# Nanobody substitutions against an archaeal DUF3368 protein

The target is a DUF3368 domain-containing protein from Archaea.

Target sequence (possibly a single domain): MQVLPDSSTIISLAKTGSLHLLKKTFAEVWITEEVEREVTFWNFSEVKEVKRSIGKWIKTLKVKTMNYREFDGLGPGEKSILSYGKGKNGVLLILDEIEARAVAESERISYTGTIGLIVFAHETRKVSKEEAIDIIKKLARSDFRMTVELYDWALERLK

Starting nanobody, numbered sequentially along the chain: EVQLVESGGGLVQAGGSLRLSCAASGRNLGEYLIGWFRQAPGKERTFVARIRLSNGRTYYADSVKGRFTISRDNAKNTVYLQMNSLKPEDTAIYYCAAINKFLIINRYEYWGQGTQVTVSS

Predicted complex (target, then binder):
Amino acid sequence: MQVLPDSSTIISLAKTGSLHLLKKTFAEVWITEEVEREVTFWNFSEVKEVKRSIGKWIKTLKVKTMNYREFDGLGPGEKSILSYGKGKNGVLLILDEIEARAVAESERISYTGTIGLIVFAHETRKVSKEEAIDIIKKLARSDFRMTVELYDWALERLK
Amino acid sequence: EVQLVESGGGLVQAGGSLRLSCAASGRNLGEYLIGWFRQAPGKERTFVARIRLSNGRTYYADSVKGRFTISRDNAKNTVYLQMNSLKPEDTAIYYCAAINKFLIINRYEYWGQGTQVTVSS
């Protein structure tokens, strides 16, 4: 399964010291050139790890971003990964923004969010229950937005 | 866990209509999307339509757009597939299936037993 995380996912995992979740779960992680620009634009200390990982285990894709009407209002990174995923099998997008998720859903592209990724990593036996819960708790204490419903779902799935 | 039971299949003439029902039971049904899939003899199972139970948003395969309508009755925990302008190519076993809204992958978690739809020419 090819995984394409959005920039917000990469940044949230980097800020919580959990960027390696992607490497543990997938053999190679792919980002579009637009997502690369978004994650490397910022000068936070956490971005240093992301920058070191690009060109090693994070691979960059060239993608023709399509101007479909249903993509109106989305950011360039979101448009680029949706453009790549549309009409493809074996692709999983990681999207946390509501409007981007709605587009993926309507186009029947496989997707999850950052929390769903952690659950997927555990269910596919790439991380332990204890590690998965630890990452979720770190995200909950960060600026990552998470509903009570999502948090409860994740903990139930990890039991 | 979620249980799904299909009903409403049968024999119908080309150009006719059928309504399939998918009765859902279980906890936290609002976390799920309910989809319809179909499998013709000797072919792989293919997507037909999907509805998000929490807000009623719908999705359709191109082959059925304009002919099929998926809907829900949350009071009865039932999802319907109204099939109009039926063609012999729509002949298949129809399955309903459930997937959790937080992890949308092409692998649905729960499946019904299926209901046969046969469209005669």

All structures and outcomes described here are model predictions, and none is an experimental measurement.

## L103Y

The CDR3 substitution L103Y ranks higher than the starting design and becomes the reference. Leu103 packs against the target's Thr112, Phe120 and Trp153. Tyrosine keeps both aromatic neighbors, reaches Val119 and Arg157, and hydrogen-bonds to Glu123, while its backbone bonds to Thr112. A ring tipped with a hydroxyl seems suited to this hydrophobic site with a charged rim.

Elsewhere, binder Asn106 gains a hydrogen bond to the backbone of target Arg108. The binder also gives up Asn100's hydrogen bond to Trp153 and Lys101's salt bridge to Glu149.

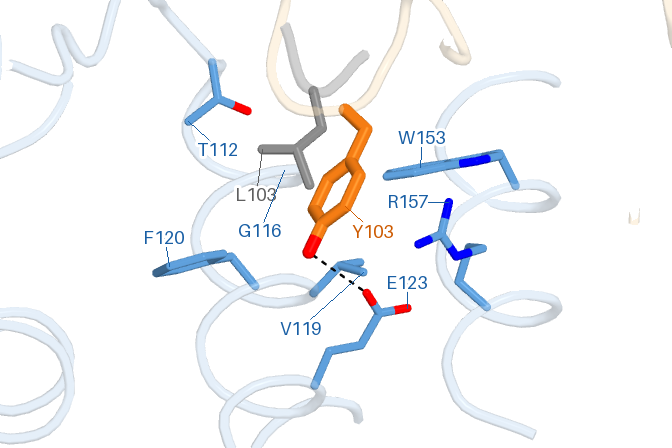
L103Y beside target Thr112, Phe120, Glu123 and Trp153, with the old side chain in gray, the new one in orange and target residues in blue. Throughout, dashed lines are the polar contacts of just the one model drawn; the text follows the consensus of the predictions, so the two can differ.

## K101E and I105F

Together, the CDR3 substitutions K101E and I105F outperform the reference in silico, and both are carried forward. Binder residue 101 only grazes target Arg101, whether as lysine or glutamate. Phe105 preserves isoleucine's packing and backbone hydrogen bond with target Tyr111, and extends to Glu105 and Arg108. A few contacts made by binder Ile104 and Asn106 disappear. The ring's wider reach is a plausible benefit, but this mutant cannot separate the two substitutions.

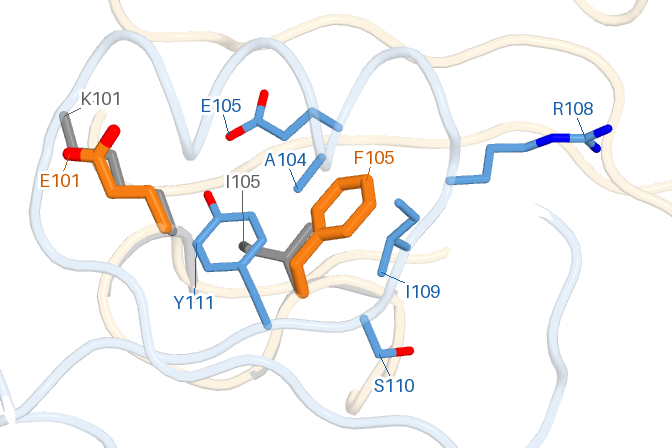
The K101E and I105F mutant, shown with target Glu105, Arg108 and Tyr111.

## L33M and N106K

Combining L33M in CDR1 with N106K in CDR3 is computed to be strongly unfavorable. In the reference, Leu33 lies at the edge of contact with target Glu105, and Asn106 bonds to the backbone of target Arg108. The mutant cannot be placed on the target with confidence, so its contacts are unknown and neither substitution can be singled out.

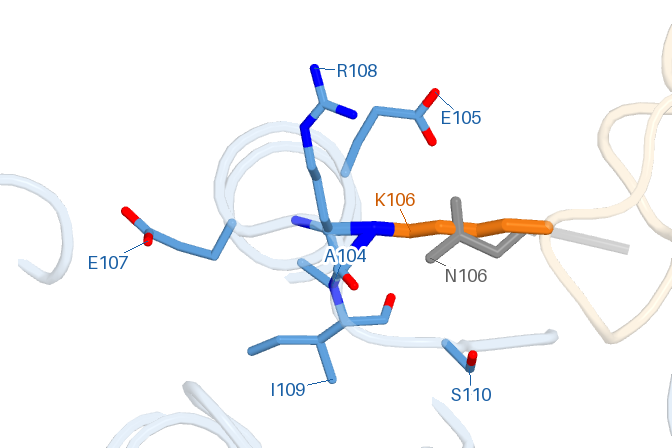
N106K near target Arg108, Ile109 and Ser110.

## F105I and N106S

The mutant carrying F105I and N106S ranks far lower, and the reference stands. The binder shifts on the target: Ile105 merely brushes Ser110 and Tyr111, without the backbone hydrogen bond, and Ser106 finds no steady partner. An earlier reference held that backbone bond with Ile105, so isoleucine itself does not preclude it. Shortening both neighbors at once may loosen the grip on this target loop.

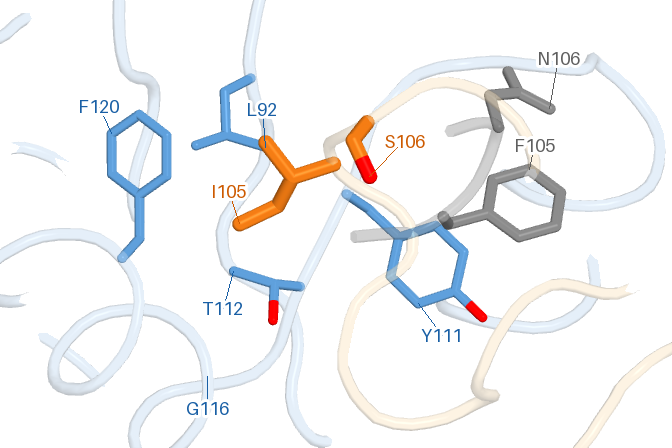
F105I and N106S with target Tyr111, Thr112 and Phe120, the reference binder superimposed on the mutant's pose.

## N106F

N106F alone underperforms by a wide margin in silico. Phenylalanine trades the hydrogen bond to the target's Arg108 backbone for packing on Arg108, Ile109 and Ser110, while binder Phe105 loses its own contact with Arg108. Binder Tyr59 gains a hydrogen bond to target Glu105, and Tyr103 packs on Glu123, yet these do not compensate. An exposed stretch of backbone probably suits a small amide better than a ring unable to bond with it.

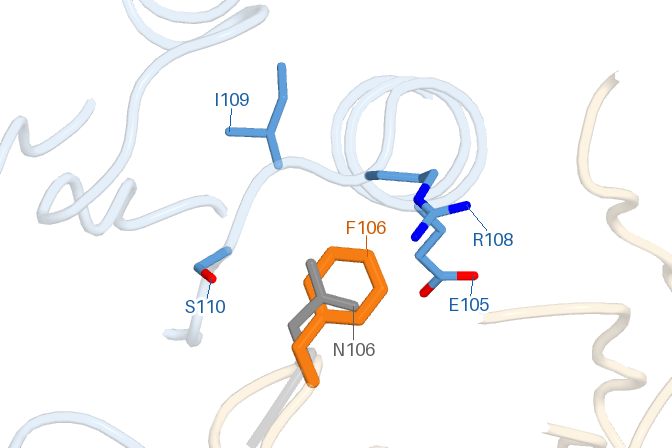
N106F alongside target Arg108, Ile109 and Ser110.

## F105V

With F105V, the design ranks lower than the reference. Valine retains the packing and backbone bond with target Tyr111 but no longer reaches Glu105 or Arg108. New contacts from binder Arg50, Arg52 and Glu101 do not make up the difference. Since the backbone bond survives, the loss suggests that the ring's broader coverage matters.

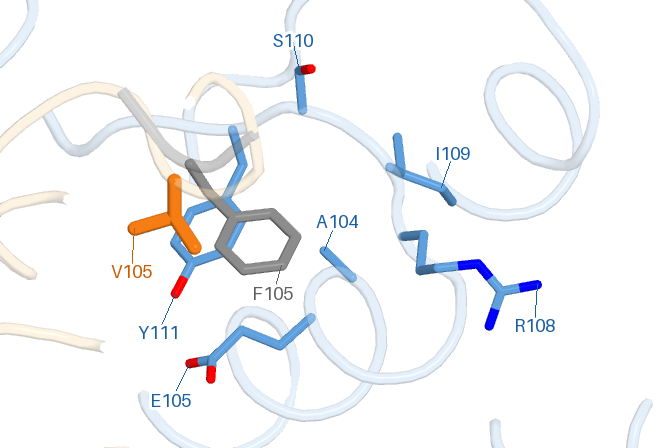
F105V with target Glu105, Arg108 and Tyr111.

## R52G

In CDR2, R52G is computed to be highly unfavorable. Arg52 forms a salt bridge with Glu105 on a target helix, whereas glycine makes no lasting contact. Binder Tyr59 picks up a hydrogen bond to that glutamate, but a neutral hydroxyl is apparently a poor replacement for an opposite charge. Glycine may also make the loop more flexible.

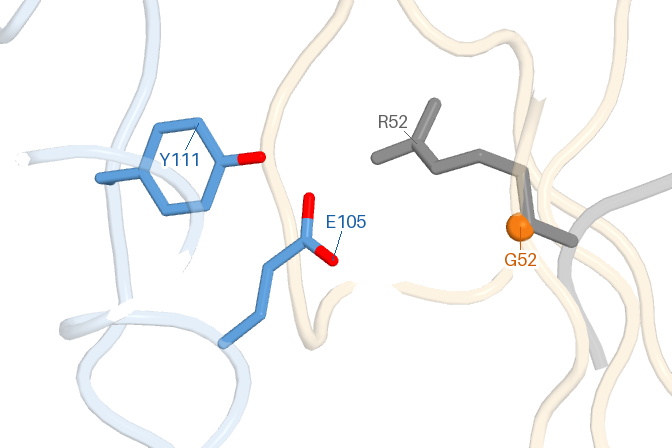
R52G near target Glu105 and Tyr111.

## N100W

The CDR3 mutant N100W ranks far below the reference. Asn100 packs on target Trp153, and tryptophan keeps that contact while adding Arg157. The contacts do not explain the decline. One possibility is that the bulky indole interferes with the shape of CDR3.

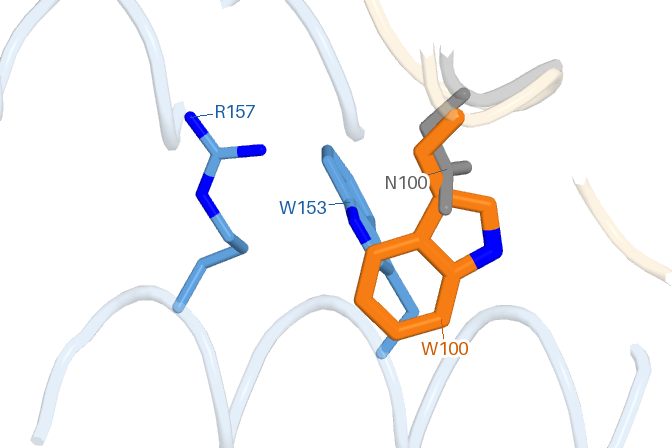
N100W next to target Trp153 and Arg157.

## R57E

Reversing a CDR2 charge with R57E underperforms in silico. Arg57 makes only glancing contact with target Ala102, and glutamate has no consistent partner. Nearby, binder Tyr59 stops packing on target Ser106. That indirect loss may contribute, as may a negative charge placed near the helix that carries target Glu105.

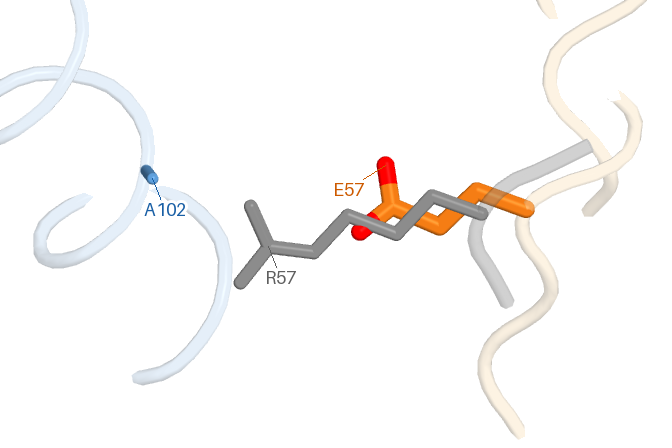
R57E beside target Ala102.

## F105L

F105L is computed to be markedly unfavorable. The reference's Phe105 spans target Glu105, Arg108 and Tyr111, but the leucine mutant has no reliable predicted placement. Hydrophobicity alone seems insufficient here, although the contacts cannot say why leucine fares worse than the smaller valine.

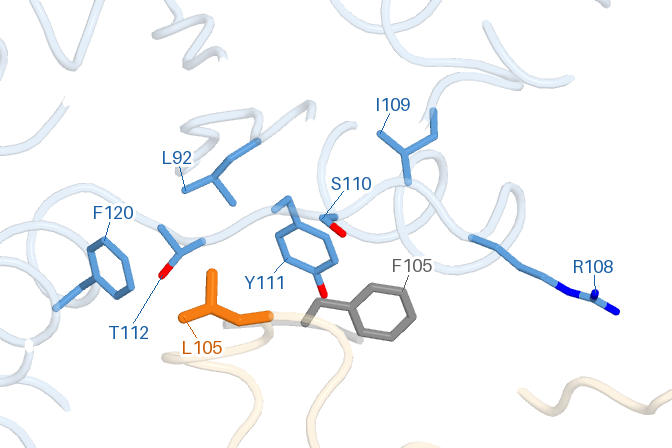
F105L amid target Arg108, Ser110, Tyr111 and Phe120.

## N100F and F102H

Paired in CDR3, N100F and F102H rank lower than the reference. Phe100 packs on target Trp153, as asparagine does. Binder Phe102 lies against Glu149, Leu150 and Trp153 on a target helix, and histidine keeps only Leu150 while adding a hydrogen bond to target Arg101. Elsewhere, binder Glu31 meets Glu149 and Tyr103 meets Gly116. Reduced coverage of the helix could be the cost, though the new ring at 100 may share responsibility.

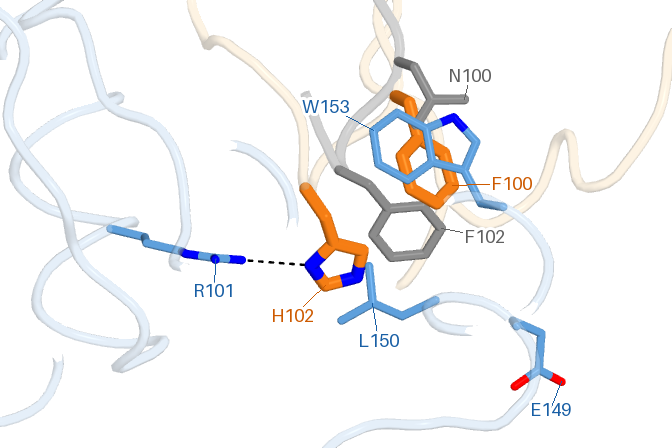
N100F and F102H with target Arg101, Glu149, Leu150 and Trp153.

## R107F

R107F, also in CDR3, is computed to be about neutral and is not carried forward. Arg107 scarcely reaches target Phe120, and phenylalanine settles on no target residue. Binder Asn106 adds a hydrogen bond to target Ser110, with no evident benefit. Position 107 appears peripheral to recognition.

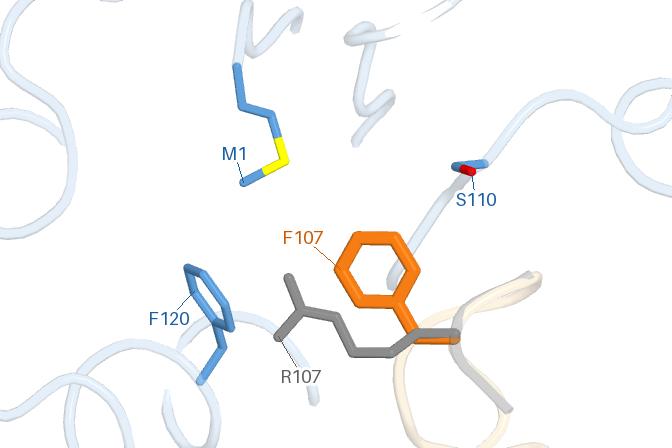
R107F with target Met1, Ser110 and Phe120.

## N106W

The N106W mutant underperforms the reference in silico. Tryptophan rests on target Arg108 and Ser110, the asparagine's bond to the Arg108 backbone is gone, and binder Tyr103 gains contact with Gly116. As with phenylalanine, packing does not seem to replace that hydrogen bond. The larger ring carries the smaller penalty, however, so bulk alone cannot be the explanation.

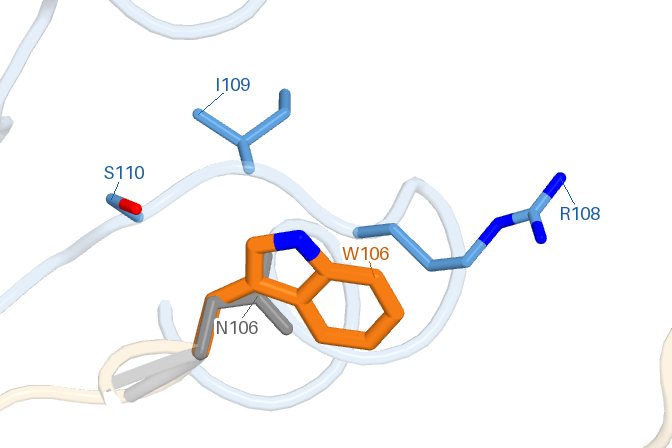
N106W against target Arg108, Ile109 and Ser110.

## Y103M

Y103M is computed to be unfavorable. Methionine maintains the backbone bond to target Thr112 and the packing on Val119, Trp153 and Arg157, but loses Phe120 and the hydrogen bond to Glu123. Binder Ile104 gains contacts with Leu92 and Thr112, to no net advantage. Both leucine and methionine lack tyrosine's ring and hydroxyl, which supports the idea that this combination suits the site.

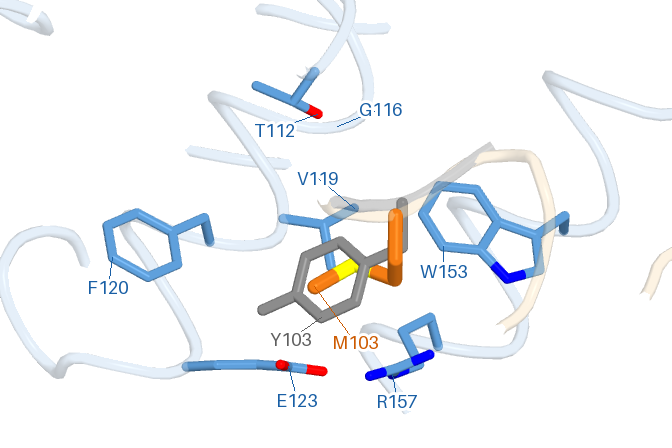
Y103M among target Val119, Phe120, Glu123, Trp153 and Arg157.

## F105S

Introducing F105S ranks the design lower. Serine keeps the packing and backbone pairing with target Tyr111 and adds a side-chain hydrogen bond to that residue's backbone, while binder Ile104 gains contact with Thr112. Like valine, however, it leaves target Glu105 and Arg108 uncovered. The extra polar bond apparently cannot offset the missing ring.

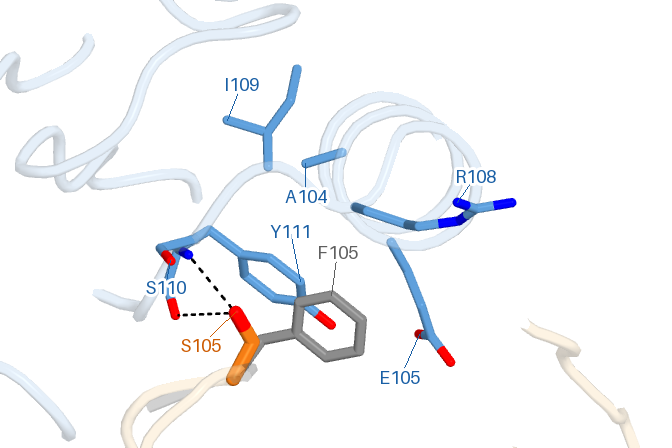
F105S with target Glu105, Arg108 and Tyr111.

## L33F

In CDR1, L33F outperforms the reference in silico and replaces it. Leucine hardly contacts target Glu105 in the outgoing reference, whereas phenylalanine packs against it. The larger, flat side chain probably fills space along the glutamate's aliphatic portion, leaving the carboxylate free to pair with binder Arg52.

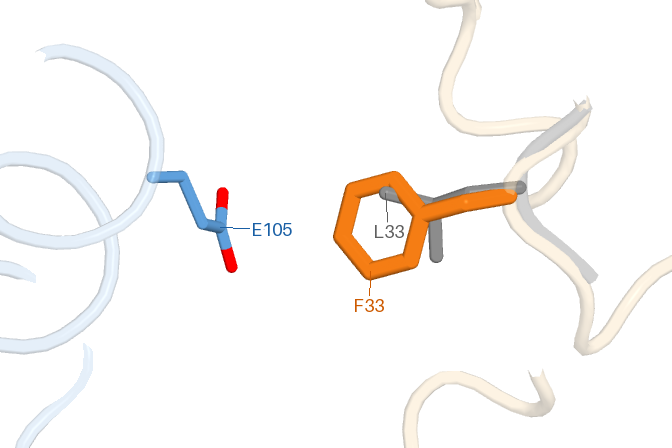
L33F beside target Glu105.

## N100W and F102I

On the Phe33 background, N100W with F102I ranks much lower, and the reference is retained. Trp100 packs on target Trp153, as asparagine does. Ile102 holds Leu150 and Trp153 but loses phenylalanine's contact with Glu149, and binder Tyr103 gains Gly116. N100W is already strongly unfavorable alone on the earlier background, so this result says little about isoleucine at 102.

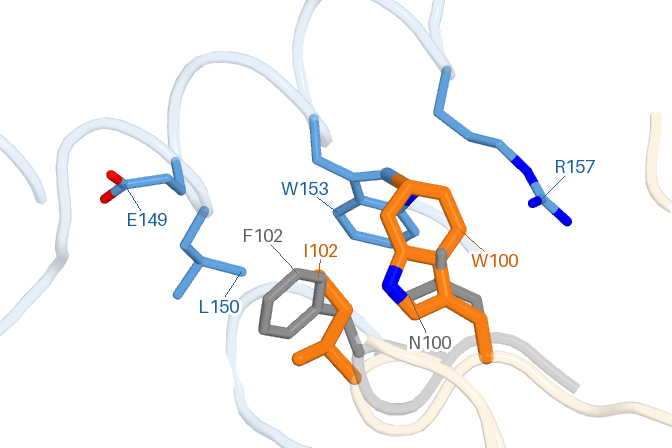
N100W and F102I with target Glu149, Leu150, Trp153 and Arg157.

## The final design

The best design carries L33F, K101E, L103Y and I105F. It ranks far higher than the starting nanobody, and its interface is predicted with confidence.

Final sequence: EVQLVESGGGLVQAGGSLRLSCAASGRNLGEYFIGWFRQAPGKERTFVARIRLSNGRTYYADSVKGRFTISRDNAKNTVYLQMNSLKPEDTAIYYCAAINEFYIFNRYEYWGQGTQVTVSS

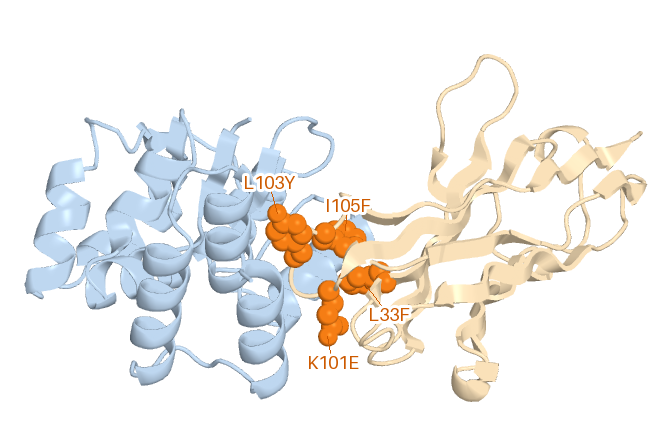
The whole final complex, with the target in pale blue, the binder in pale orange and side chains that differ from the start as orange spheres.

## What this target wants from a binder

The predictions favor a CDR3 that presents aromatic rings to the target's helices and hydrogen-bonds along its Arg108 to Thr112 loop. Binder position 103 is best served by tyrosine, which packs among Val119, Phe120, Trp153 and Arg157 and bonds to Glu123. Position 105 favors phenylalanine, covering target Glu105, Arg108 and Tyr111, and position 106 favors asparagine, bonding to the Arg108 backbone. Phe102 covers the helix around target Leu150, though its replacements are tested only in pairs.

Target Glu105 is the other focus, where the predictions favor a salt bridge from binder Arg52 and packing from Phe33. Binder Arg50 bonds to this glutamate's backbone, framework Phe47 packs on target Arg108, and binder Glu109 pairs with Arg157, but none of these is varied. Position 107 tolerates phenylalanine, and the separate value of Glu101 remains unresolved.

The predictions disfavor tryptophan at 100, aromatic rings at 106, methionine at 103, smaller side chains at 105, removal of Arg52 and glutamate at 57. Added contact seems to help only where it preserves the hydrogen bonds and loop shape on which the rest of the interface depends.